# Mutations at the interface between a nanobody and a cytoplasmic protein

The surface covered by the binder ran from a helix bearing charged and polar side chains into a loop where leucines and a proline gave way to acidic residues. It belonged to a target identified as a cytoplasmic protein, and the binder was a 122-residue nanobody (VHH). All structures were predicted, and every statement about binding was computed from them, not measured.

Target sequence: MTRKIAVFAFNGEEMCFIHALMNTLDLKEKGYDVKLIIEGSATRLVKEAEDVKRPFTNLYTKAKDAGLIDCVCMACAAKMESLESAKQQLLPLCDEMFGHPSMSRYMDEGYEIVVF

Starting nanobody: QVQLQESGGGLVQAGGSLRLSCAASGTEFITPNGGWYRQAPGKERELVASIDSDGTTSYADSVKGRFTISRDNAKNTVYLQMNSLKPEDTAVYYCAVLLRPRHGSRRTKPYWGQGTQVTVSS

Predicted complex (target, then binder):
């Protein structure tokens, strides 16, 4: 039975985002069905990932290239001025719950929720 | 239900022109972000041109001044006008467009076309 984990990254503090990315990648490597959802102030880091010199950008690029970023919150990304960057990166955007991703949809799909 | 249909590829002599089209169906959107990518044999897929929701365009250095991306929102179609074609432009060209499905999920996500071959003879 494959365990299903939805990692929600809310916190825009770079160290917190790095840990969300590391755990997403580790879960993937260990055979979990893992999805990363970027929300809250963490959405600011989507645009900041354009700077390849930042410490978190290597991990971000690995997660993105592996198709693990399941949603970027549309409303949060707009507020944090990352929305056009997310669109240019062709990232999925969620607005189903008043402009935000719905945790209950992931729960209904069998995902356990982990929040950073 | 979302489908992307690419057309306009083919064989053309160096210096010639082609216009690629990528028509979307099954979507409810007005101003999608879109792009064209290409993959030559033995190479990684690379971004060729992109157009964002407000119409701002961006191009790979290798095609600037020769290729133009555009969009017709009434037809849900993204175009790539390719002028002054060179043999090194030979590749399979893919469109990718952020689309919101008309039915089921109402989330915006990327969709990819099947690819269309462009061959530029010397």
């Amino acid at each position: 039975m494959t365990r299903k984990i939805a990692v929600f990254a809310f916190n825009g503090e770079e160290m917190c985002f790095i840990h969300a990315l590391m755990n997403t990648l580790d879960l993937k490597e260990k055979g979990y069905d893992v999805k990363l959802i970027i929300e809250g102030s963490a959405t600011r880091l989507v645009k900041e990932a354009e700077d390849v010199k930042r410490p978190f950008t290597n991990l971000y690029t690995k997660a993105k290239d592996a198709g693990l970023i399941d949603c970027v919150c549309m409303a949060c990304a707009a507020k944090m001025e990352s929305l056009e960057s997310a669109k240019q990166q062709l990232l999925p955007l969620c607005d189903e719950m008043f402009g935000h991703p719905s945790m209950s949809r992931y729960m209904d799909e069998g995902y356990e929720i982990v929040v950073f | 239900q979302v489908q992307l249909q690419e057309s306009g590829g083919g064989l053309v002599q160096a210096g010639g022109s082609l216009r690629l089209s990528c028509a979307a169906s099954g979507t409810e959107f007005i101003t999608p972000n879109g792009g064209w990518y290409r993959q030559a044999p033995g190479k990684e897929r690379e971004l060729v041109a992109s157009i964002d929701s407000d119409g701002t365009t961006s191009y790979a250095d290798s095609v600037k001044g020769r290729f133009t991306i555009s969009r017709d929102n009434a037809k849900n179609t993204v175009y790539l006008q390719m002028n002054s074609l060179k043999p090194e432009d030979t590749a399979v060209y893919y469109c990718a467009v952020l689309l919101r499905p008309r039915h089921g999920s109402r989330r915006t996500k990327p969709y990819w076309g099947q690819g269309t071959q462009v061959t530029v003879s010397s």

Residues are numbered sequentially along each chain, not by an antibody scheme. Each candidate was made by mutating the baseline, the best nanobody up to that point, and was compared with it.

In the starting model, binder Y37, L98, P110 and W112 gathered around target L90. Binder N33 and L98 lay against target K87, and binder K109 and P110 against target P92. Elsewhere in CDR3, T108 formed a main-chain hydrogen bond with target L93, and R100 formed a salt bridge with target D95. Like charges sat close together at binder D52 and target E84, and at binder R107 and target R105.

## The interface edges and the patch around target L90

Candidate 1 combined S53E and R100Y and was a far poorer predicted binder. In the baseline, S53 of CDR2 had only grazed target E84 and K87, while R100 had paired with target D95. The mutant could not be placed reliably on the target. Losing the salt bridge or bringing an acid near E84 might have been responsible, but the two effects were not separated.

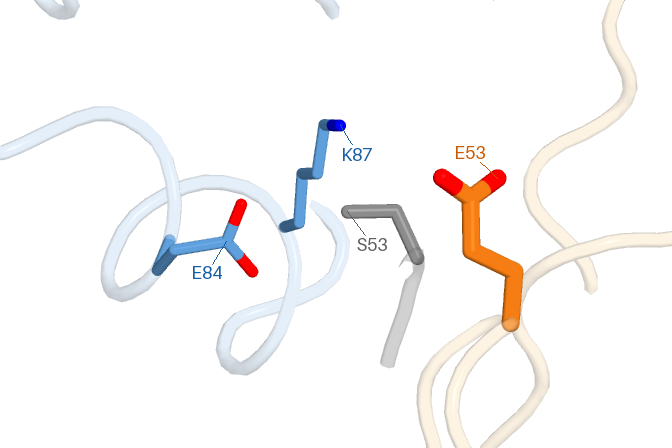
S53E is shown with target E84 and K87, with the old side chain in gray, the new one in orange and target residues in blue. Throughout, dashed lines are the polar contacts of just the one model drawn; only those that persist from model to model count as bonds in the text.

Candidate 2 carried P110M, and predicted affinity decreased sharply. The CDR3 proline had rested on target L90 and P92, and no dependable pose emerged with methionine. Proline both restricts the backbone and offers a compact nonpolar surface, so a flexible chain may have compromised both.

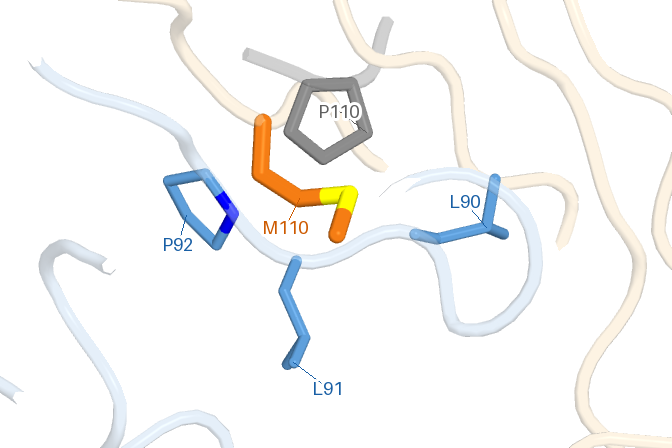
P110M is shown beside target L90, L91 and P92.

Candidate 3, L98F, was predicted to bind much worse. Leucine had contacted target K87 and L90, whereas the phenylalanine variant had no well-defined position. Both side chains are hydrophobic, which suggested that size or shape mattered.

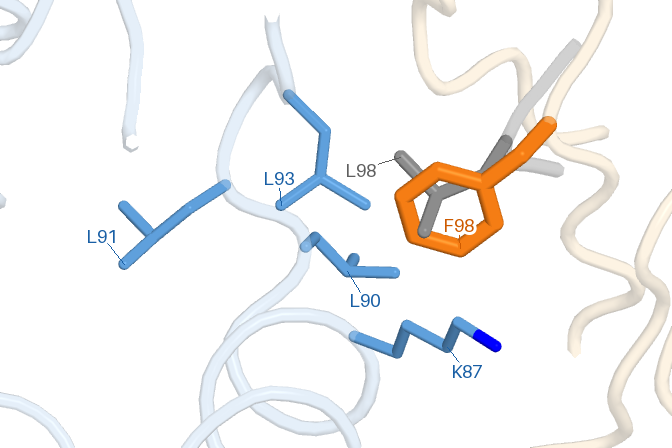
L98F is drawn with target K87, L90, L91 and L93.

Candidate 4 introduced L98I and was also far less likely to bind, by the model. Its pose was too uncertain to show what became of the contacts with target K87 and L90. Isoleucine matches leucine in size but branches nearer the backbone, pointing to a preference for leucine's particular shape.

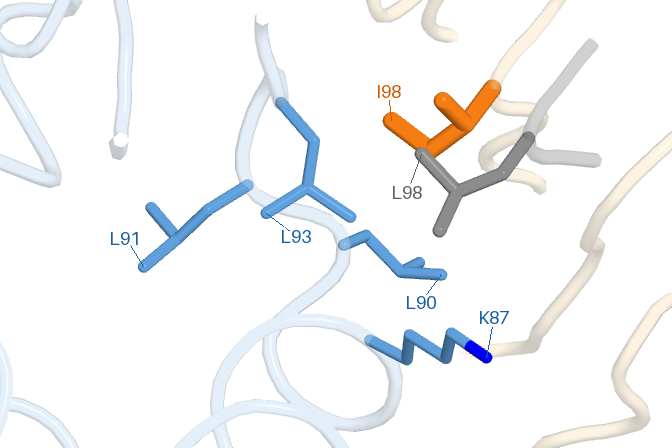
L98I appears alongside target K87, L90, L91 and L93.

In candidate 5, L98T and T108I together decreased predicted affinity. Neither the packing of L98 on target K87 and L90 nor the main-chain bond from T108 to target L93 could be followed into the mutant, whose placement was unreliable. A smaller, more polar residue at 98 was a plausible but unisolated cause.

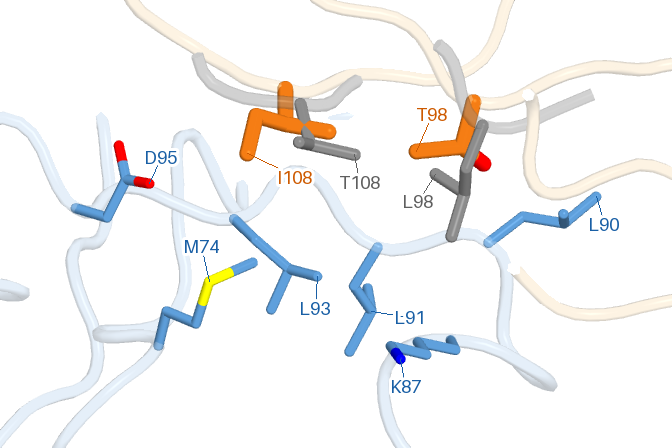
T108I and L98T are shown with target M74, K87, L90, L91, L93 and D95.

## Target K87 and the neighborhood of target R105

Candidate 6 paired N33D with R106S and was a better predicted binder, becoming the baseline. In CDR1, D33 kept the asparagine's contact with target K87 and added a salt bridge to it. In CDR3, R106 had only brushed target D95, whereas S106 lay against target E96 and R105 and hydrogen-bonded to the latter. Both mutations plausibly suited nearby positive charges, though neither was tested alone.

The wider interface also shifted. Binder Y37 gained a hydrogen bond to the backbone of target Q88, and that residue also acquired packing from binder L47 and a hydrogen bond from binder S50. Binder K109 lost contact with target P92, and P110 with both L90 and P92.

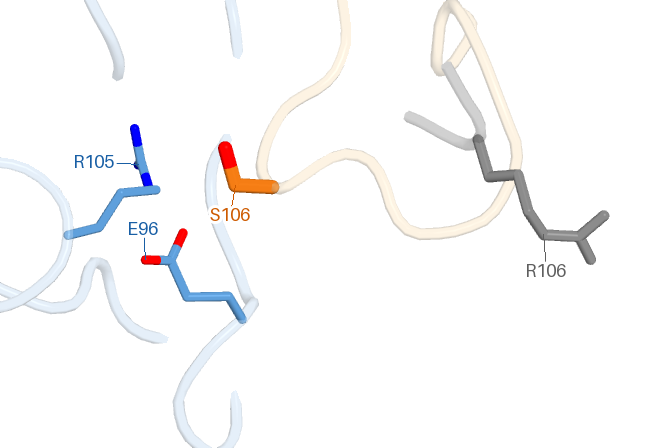
R106S is shown with target E96 and R105, the old binder superimposed on the new pose.

Candidate 7 carried D33W and R107N, and predicted affinity increased, so both were carried forward. W33 gave up the salt bridge but spread across target K87, Q88 and L90. In the preceding baseline, R107 had touched target D70, C71, P92 and C94, with a salt bridge to D70 and a hydrogen bond to its backbone, but had sat near the like charge of target R105. N107 instead hydrogen-bonded to R105.

Binder D52 gained a salt bridge with target K87, and P110 returned to target L90. Hydrogen bonds from binder S50 and S106 were lost, as was one from T108, although its main-chain pairing with target L93 remained. Broader aromatic packing and relief of charge repulsion could each have outweighed the losses.

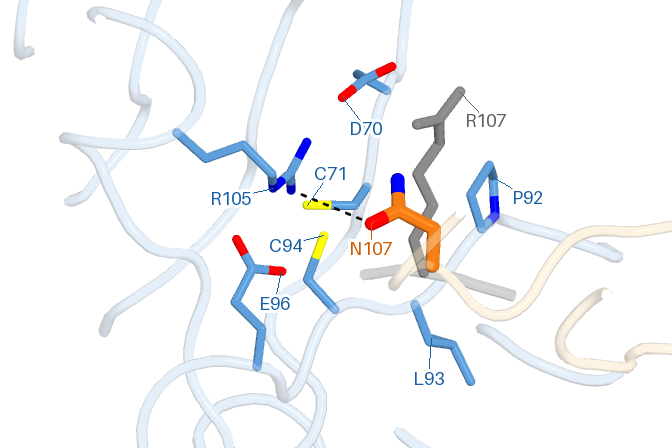
R107N is drawn among target D70, C71, P92, L93, C94, E96 and R105.

## The target helix and the base of CDR3

Candidate 8, with S58E and L98I, was predicted to bind far worse. S58 had made only marginal contact with target Q88, and L98 had still rested on target K87 and L90. The mutant gave no trustworthy pose. L98I had been unfavorable alone and may have sufficed here, leaving the effect of S58E unknown.

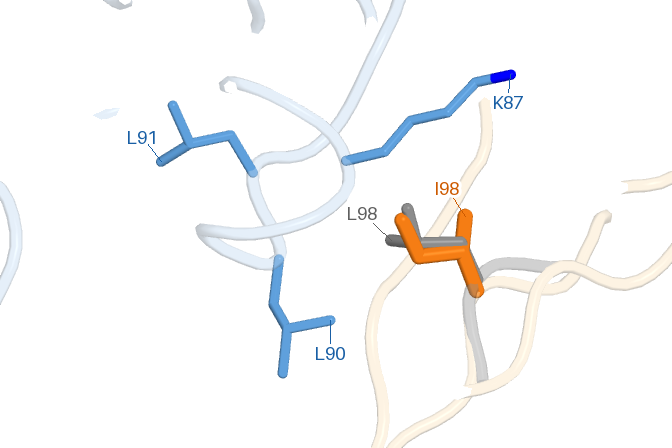
L98I is shown next to target K87, L90 and L91.

The mutation in candidate 9, P110Q, was expected to hurt greatly. Proline had been touching target L90 and P92, and the model could not settle on a placement with glutamine. As with methionine, a flexible side chain apparently could not stand in for the ring.

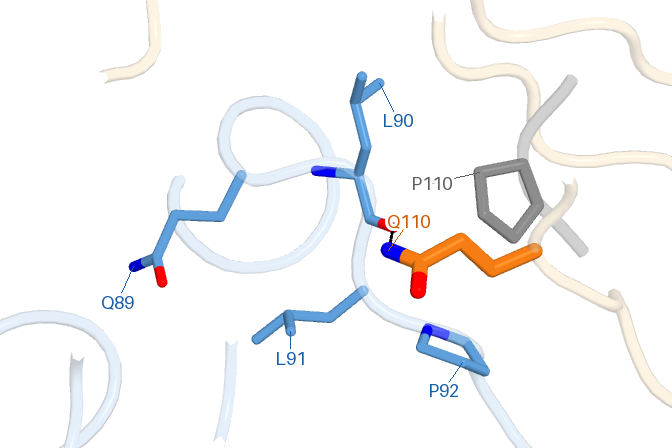
P110Q is drawn with target Q89, L90, L91 and P92.

Candidate 10 combined S50D and L98A and was a much poorer predicted binder. S50 had lain at the fringe of target E84 and Q88, and the new contacts could not be assigned reliably. Aspartate might have been repelled by E84, while alanine would have removed most of the side chain that met target K87 and L90.

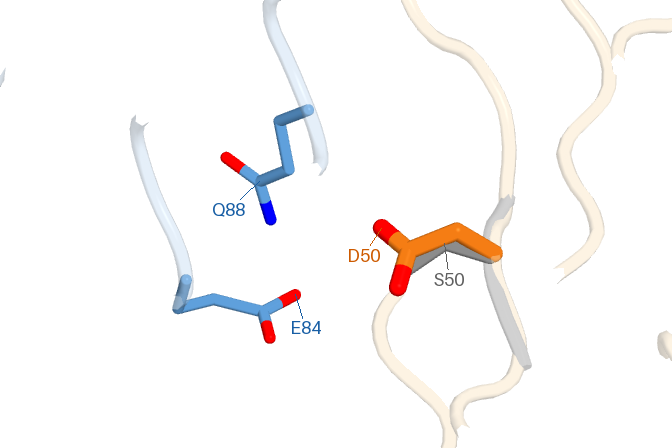
S50D is shown with target E84 and Q88, the variant superimposed on the earlier design's pose.

With L98F and T108L in candidate 11, predicted affinity decreased steeply. F98 retained target K87 and L90 and also reached L91 and L93. L108 kept the main-chain bond to target L93 and added packing against it, while binder W33 lost contact with target Q88. These mostly added contacts did not explain so large a decline, although it agreed with the result for L98F alone.

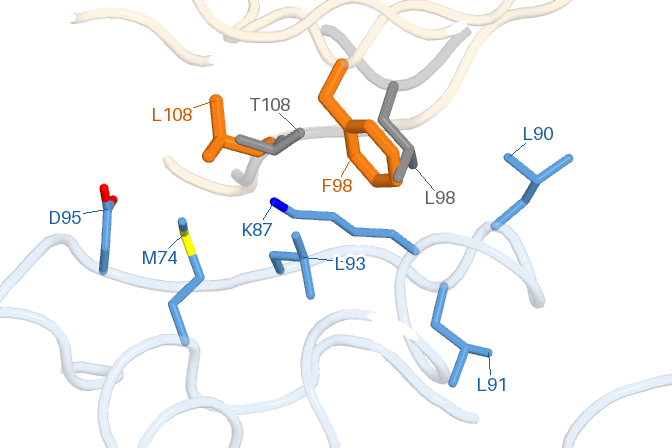
L98F and T108L appear with target M74, K87, L90, L91, L93 and D95.

Candidate 12 introduced D52E and A96I and was much less likely to bind, by the model. D52 had formed a salt bridge with target K87 despite the nearby E84, and binder A96 had touched target L90. No reliable complex was obtained. Each mutation preserved chemical character while adding bulk, so crowding at either site was possible.

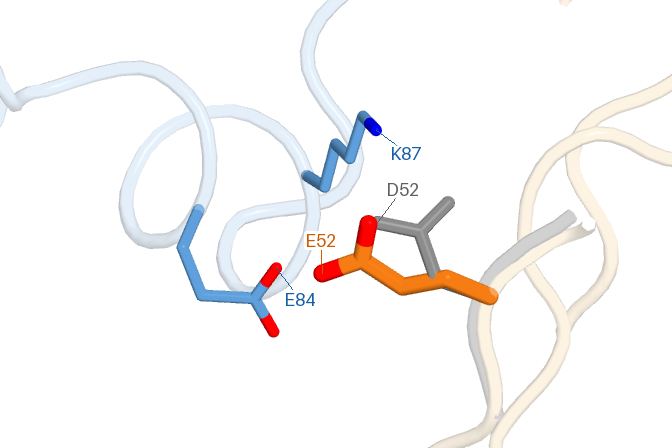
D52E is shown with target E84 and K87, the variant overlaid on the earlier design's pose.

## The target loop through L93 and D95, and the adjoining helix

Candidate 13, carrying W33Q and T108F, was predicted to bind worse. Q33 touched only target K87, giving up Q88 and L90, and binder D52 lost its salt bridge. F108 kept the main-chain bond and packed against target M74 and L93, while binder N107 gained hydrogen bonds to target E96 and the D95 backbone. The losses around position 33 may have outweighed these gains, but the pairing left that unproven.

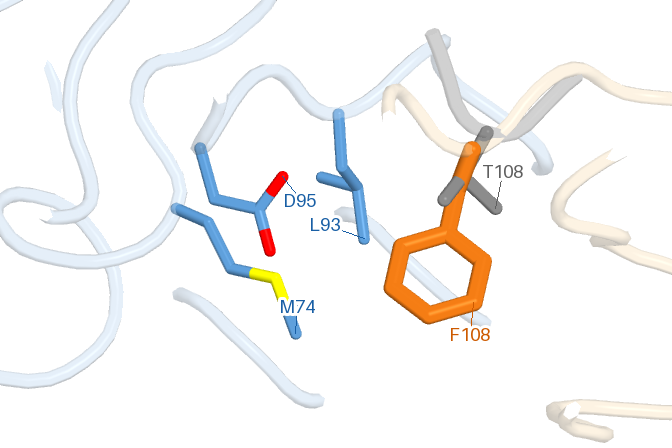
T108F is drawn beside target M74, L93 and D95.

Candidate 14 combined S58R and S106R, and predicted affinity was essentially unchanged, so the baseline was kept. R58 replaced a glancing contact at target Q88 with packing and a salt bridge at target E84. R106 exchanged serine's contact with target E96 for a salt bridge to D95. The cost of desolvating and ordering long charged side chains may have cancelled the attraction.

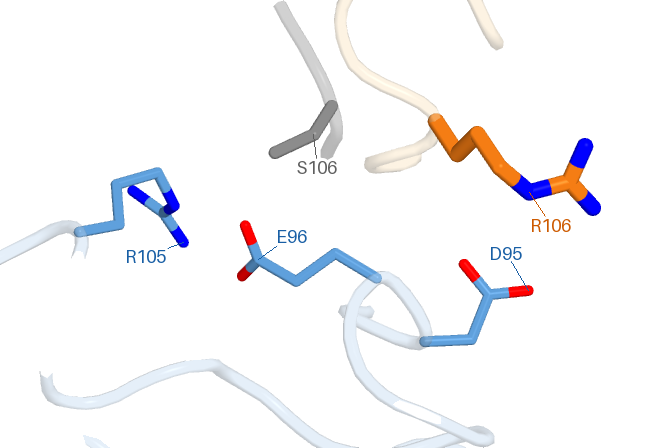
S106R is shown with target D95, E96 and R105.

Candidate 15, R100N, was a poorer predicted binder. Arginine had formed a salt bridge with target D95, whereas the shorter, neutral asparagine made no persistent target contact. This single mutation suggested that engaging D95 was useful.

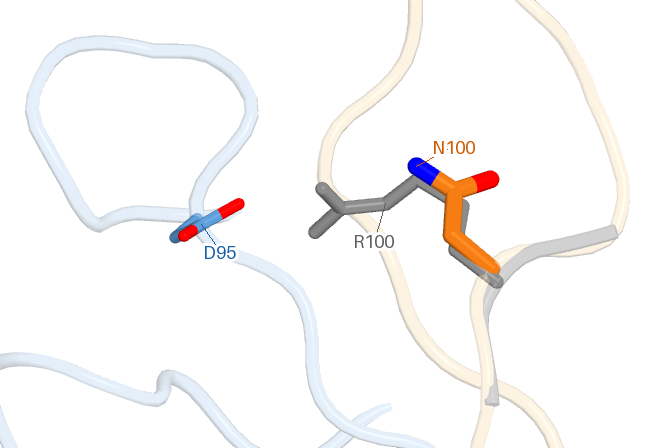
R100N is shown near target D95.

In candidate 16, S50N and L98W were together expected to hurt substantially. S50 had scarcely reached target E84 and Q88, while L98 had lain against target K87 and L90. The mutant's pose was uncertain. A poor fit of the large indole would be consistent with the other replacements of L98, although S50N could have contributed.

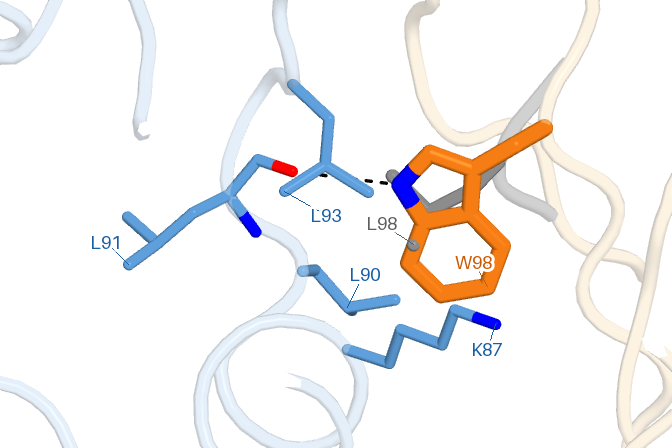
L98W appears with target K87, L90, L91 and L93.

Candidate 17 paired S106Y with P110L and was predicted to bind far worse. S106 had contacted target E96, and P110 target L90 and P92, but their replacements could not be positioned with confidence. Earlier results made loss of the proline a likely cause, without excluding the bulk of tyrosine.

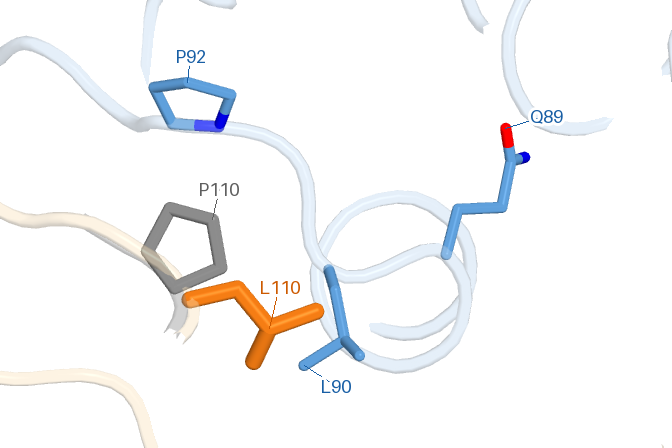
P110L is shown with target Q89, L90 and P92, the variant superimposed on the earlier design's pose.

Candidate 18 carried T108Q and was a better predicted binder, becoming the baseline. Q108 preserved threonine's main-chain bond with target L93 and added packing against that residue. Binder S106 gained a hydrogen bond to target D95, and N107 gained bonds to the D95 backbone and to target E96. The salt bridge from R100 to D95 was lost, suggesting that the new packing and hydrogen bonds could compensate for it.

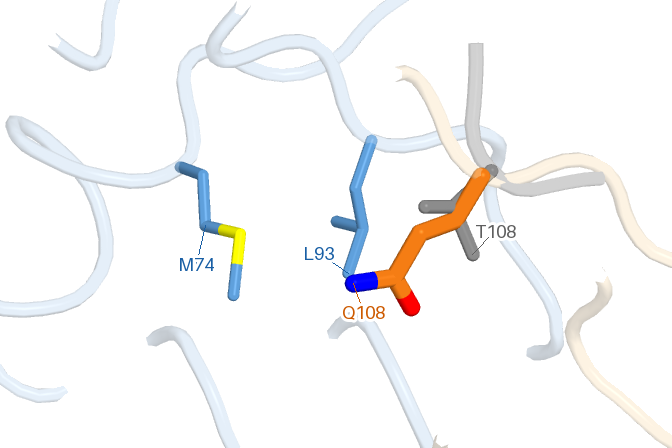
T108Q is drawn with target M74 and L93.

## The interface as a whole

Candidate 18 was the best design overall, differing from the start by N33W, R106S, R107N and T108Q. It was predicted to bind far better than the starting nanobody, and its interface was modelled with confidence.

Final nanobody: QVQLQESGGGLVQAGGSLRLSCAASGTEFITPWGGWYRQAPGKERELVASIDSDGTTSYADSVKGRFTISRDNAKNTVYLQMNSLKPEDTAVYYCAVLLRPRHGSSNQKPYWGQGTQVTVSS

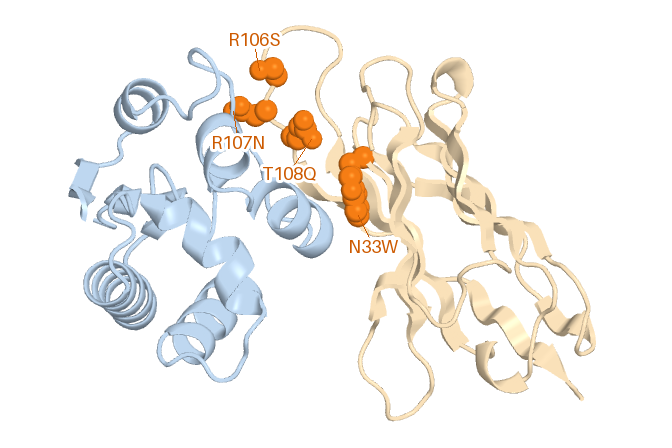
The final complex is shown with the target in pale blue, the binder in pale orange and side chains that differ from the start as orange spheres.

The predictions favored a closely fitted, largely nonpolar surface over target K87, Q88, L90 and P92, supplied by binder W33, Y37, L47, A96, L98, P110 and W112, with D52 pairing with K87. Leucine at 98 and proline at 110 were the clearest preferences, since every candidate that replaced either was a poorer predicted binder. Support for a broad aromatic residue at 33, and for keeping 52 and 96 short, came only from paired mutations.

Along target L93 to E96, the predictions favored glutamine at binder position 108 with its main-chain bond intact, small neutral polar residues at 106 and 107, and retention of arginine at 100. They argued against reshaping the patch around target L90, and gave no reason to add salt bridges or hydrophobic bulk merely to make more contacts.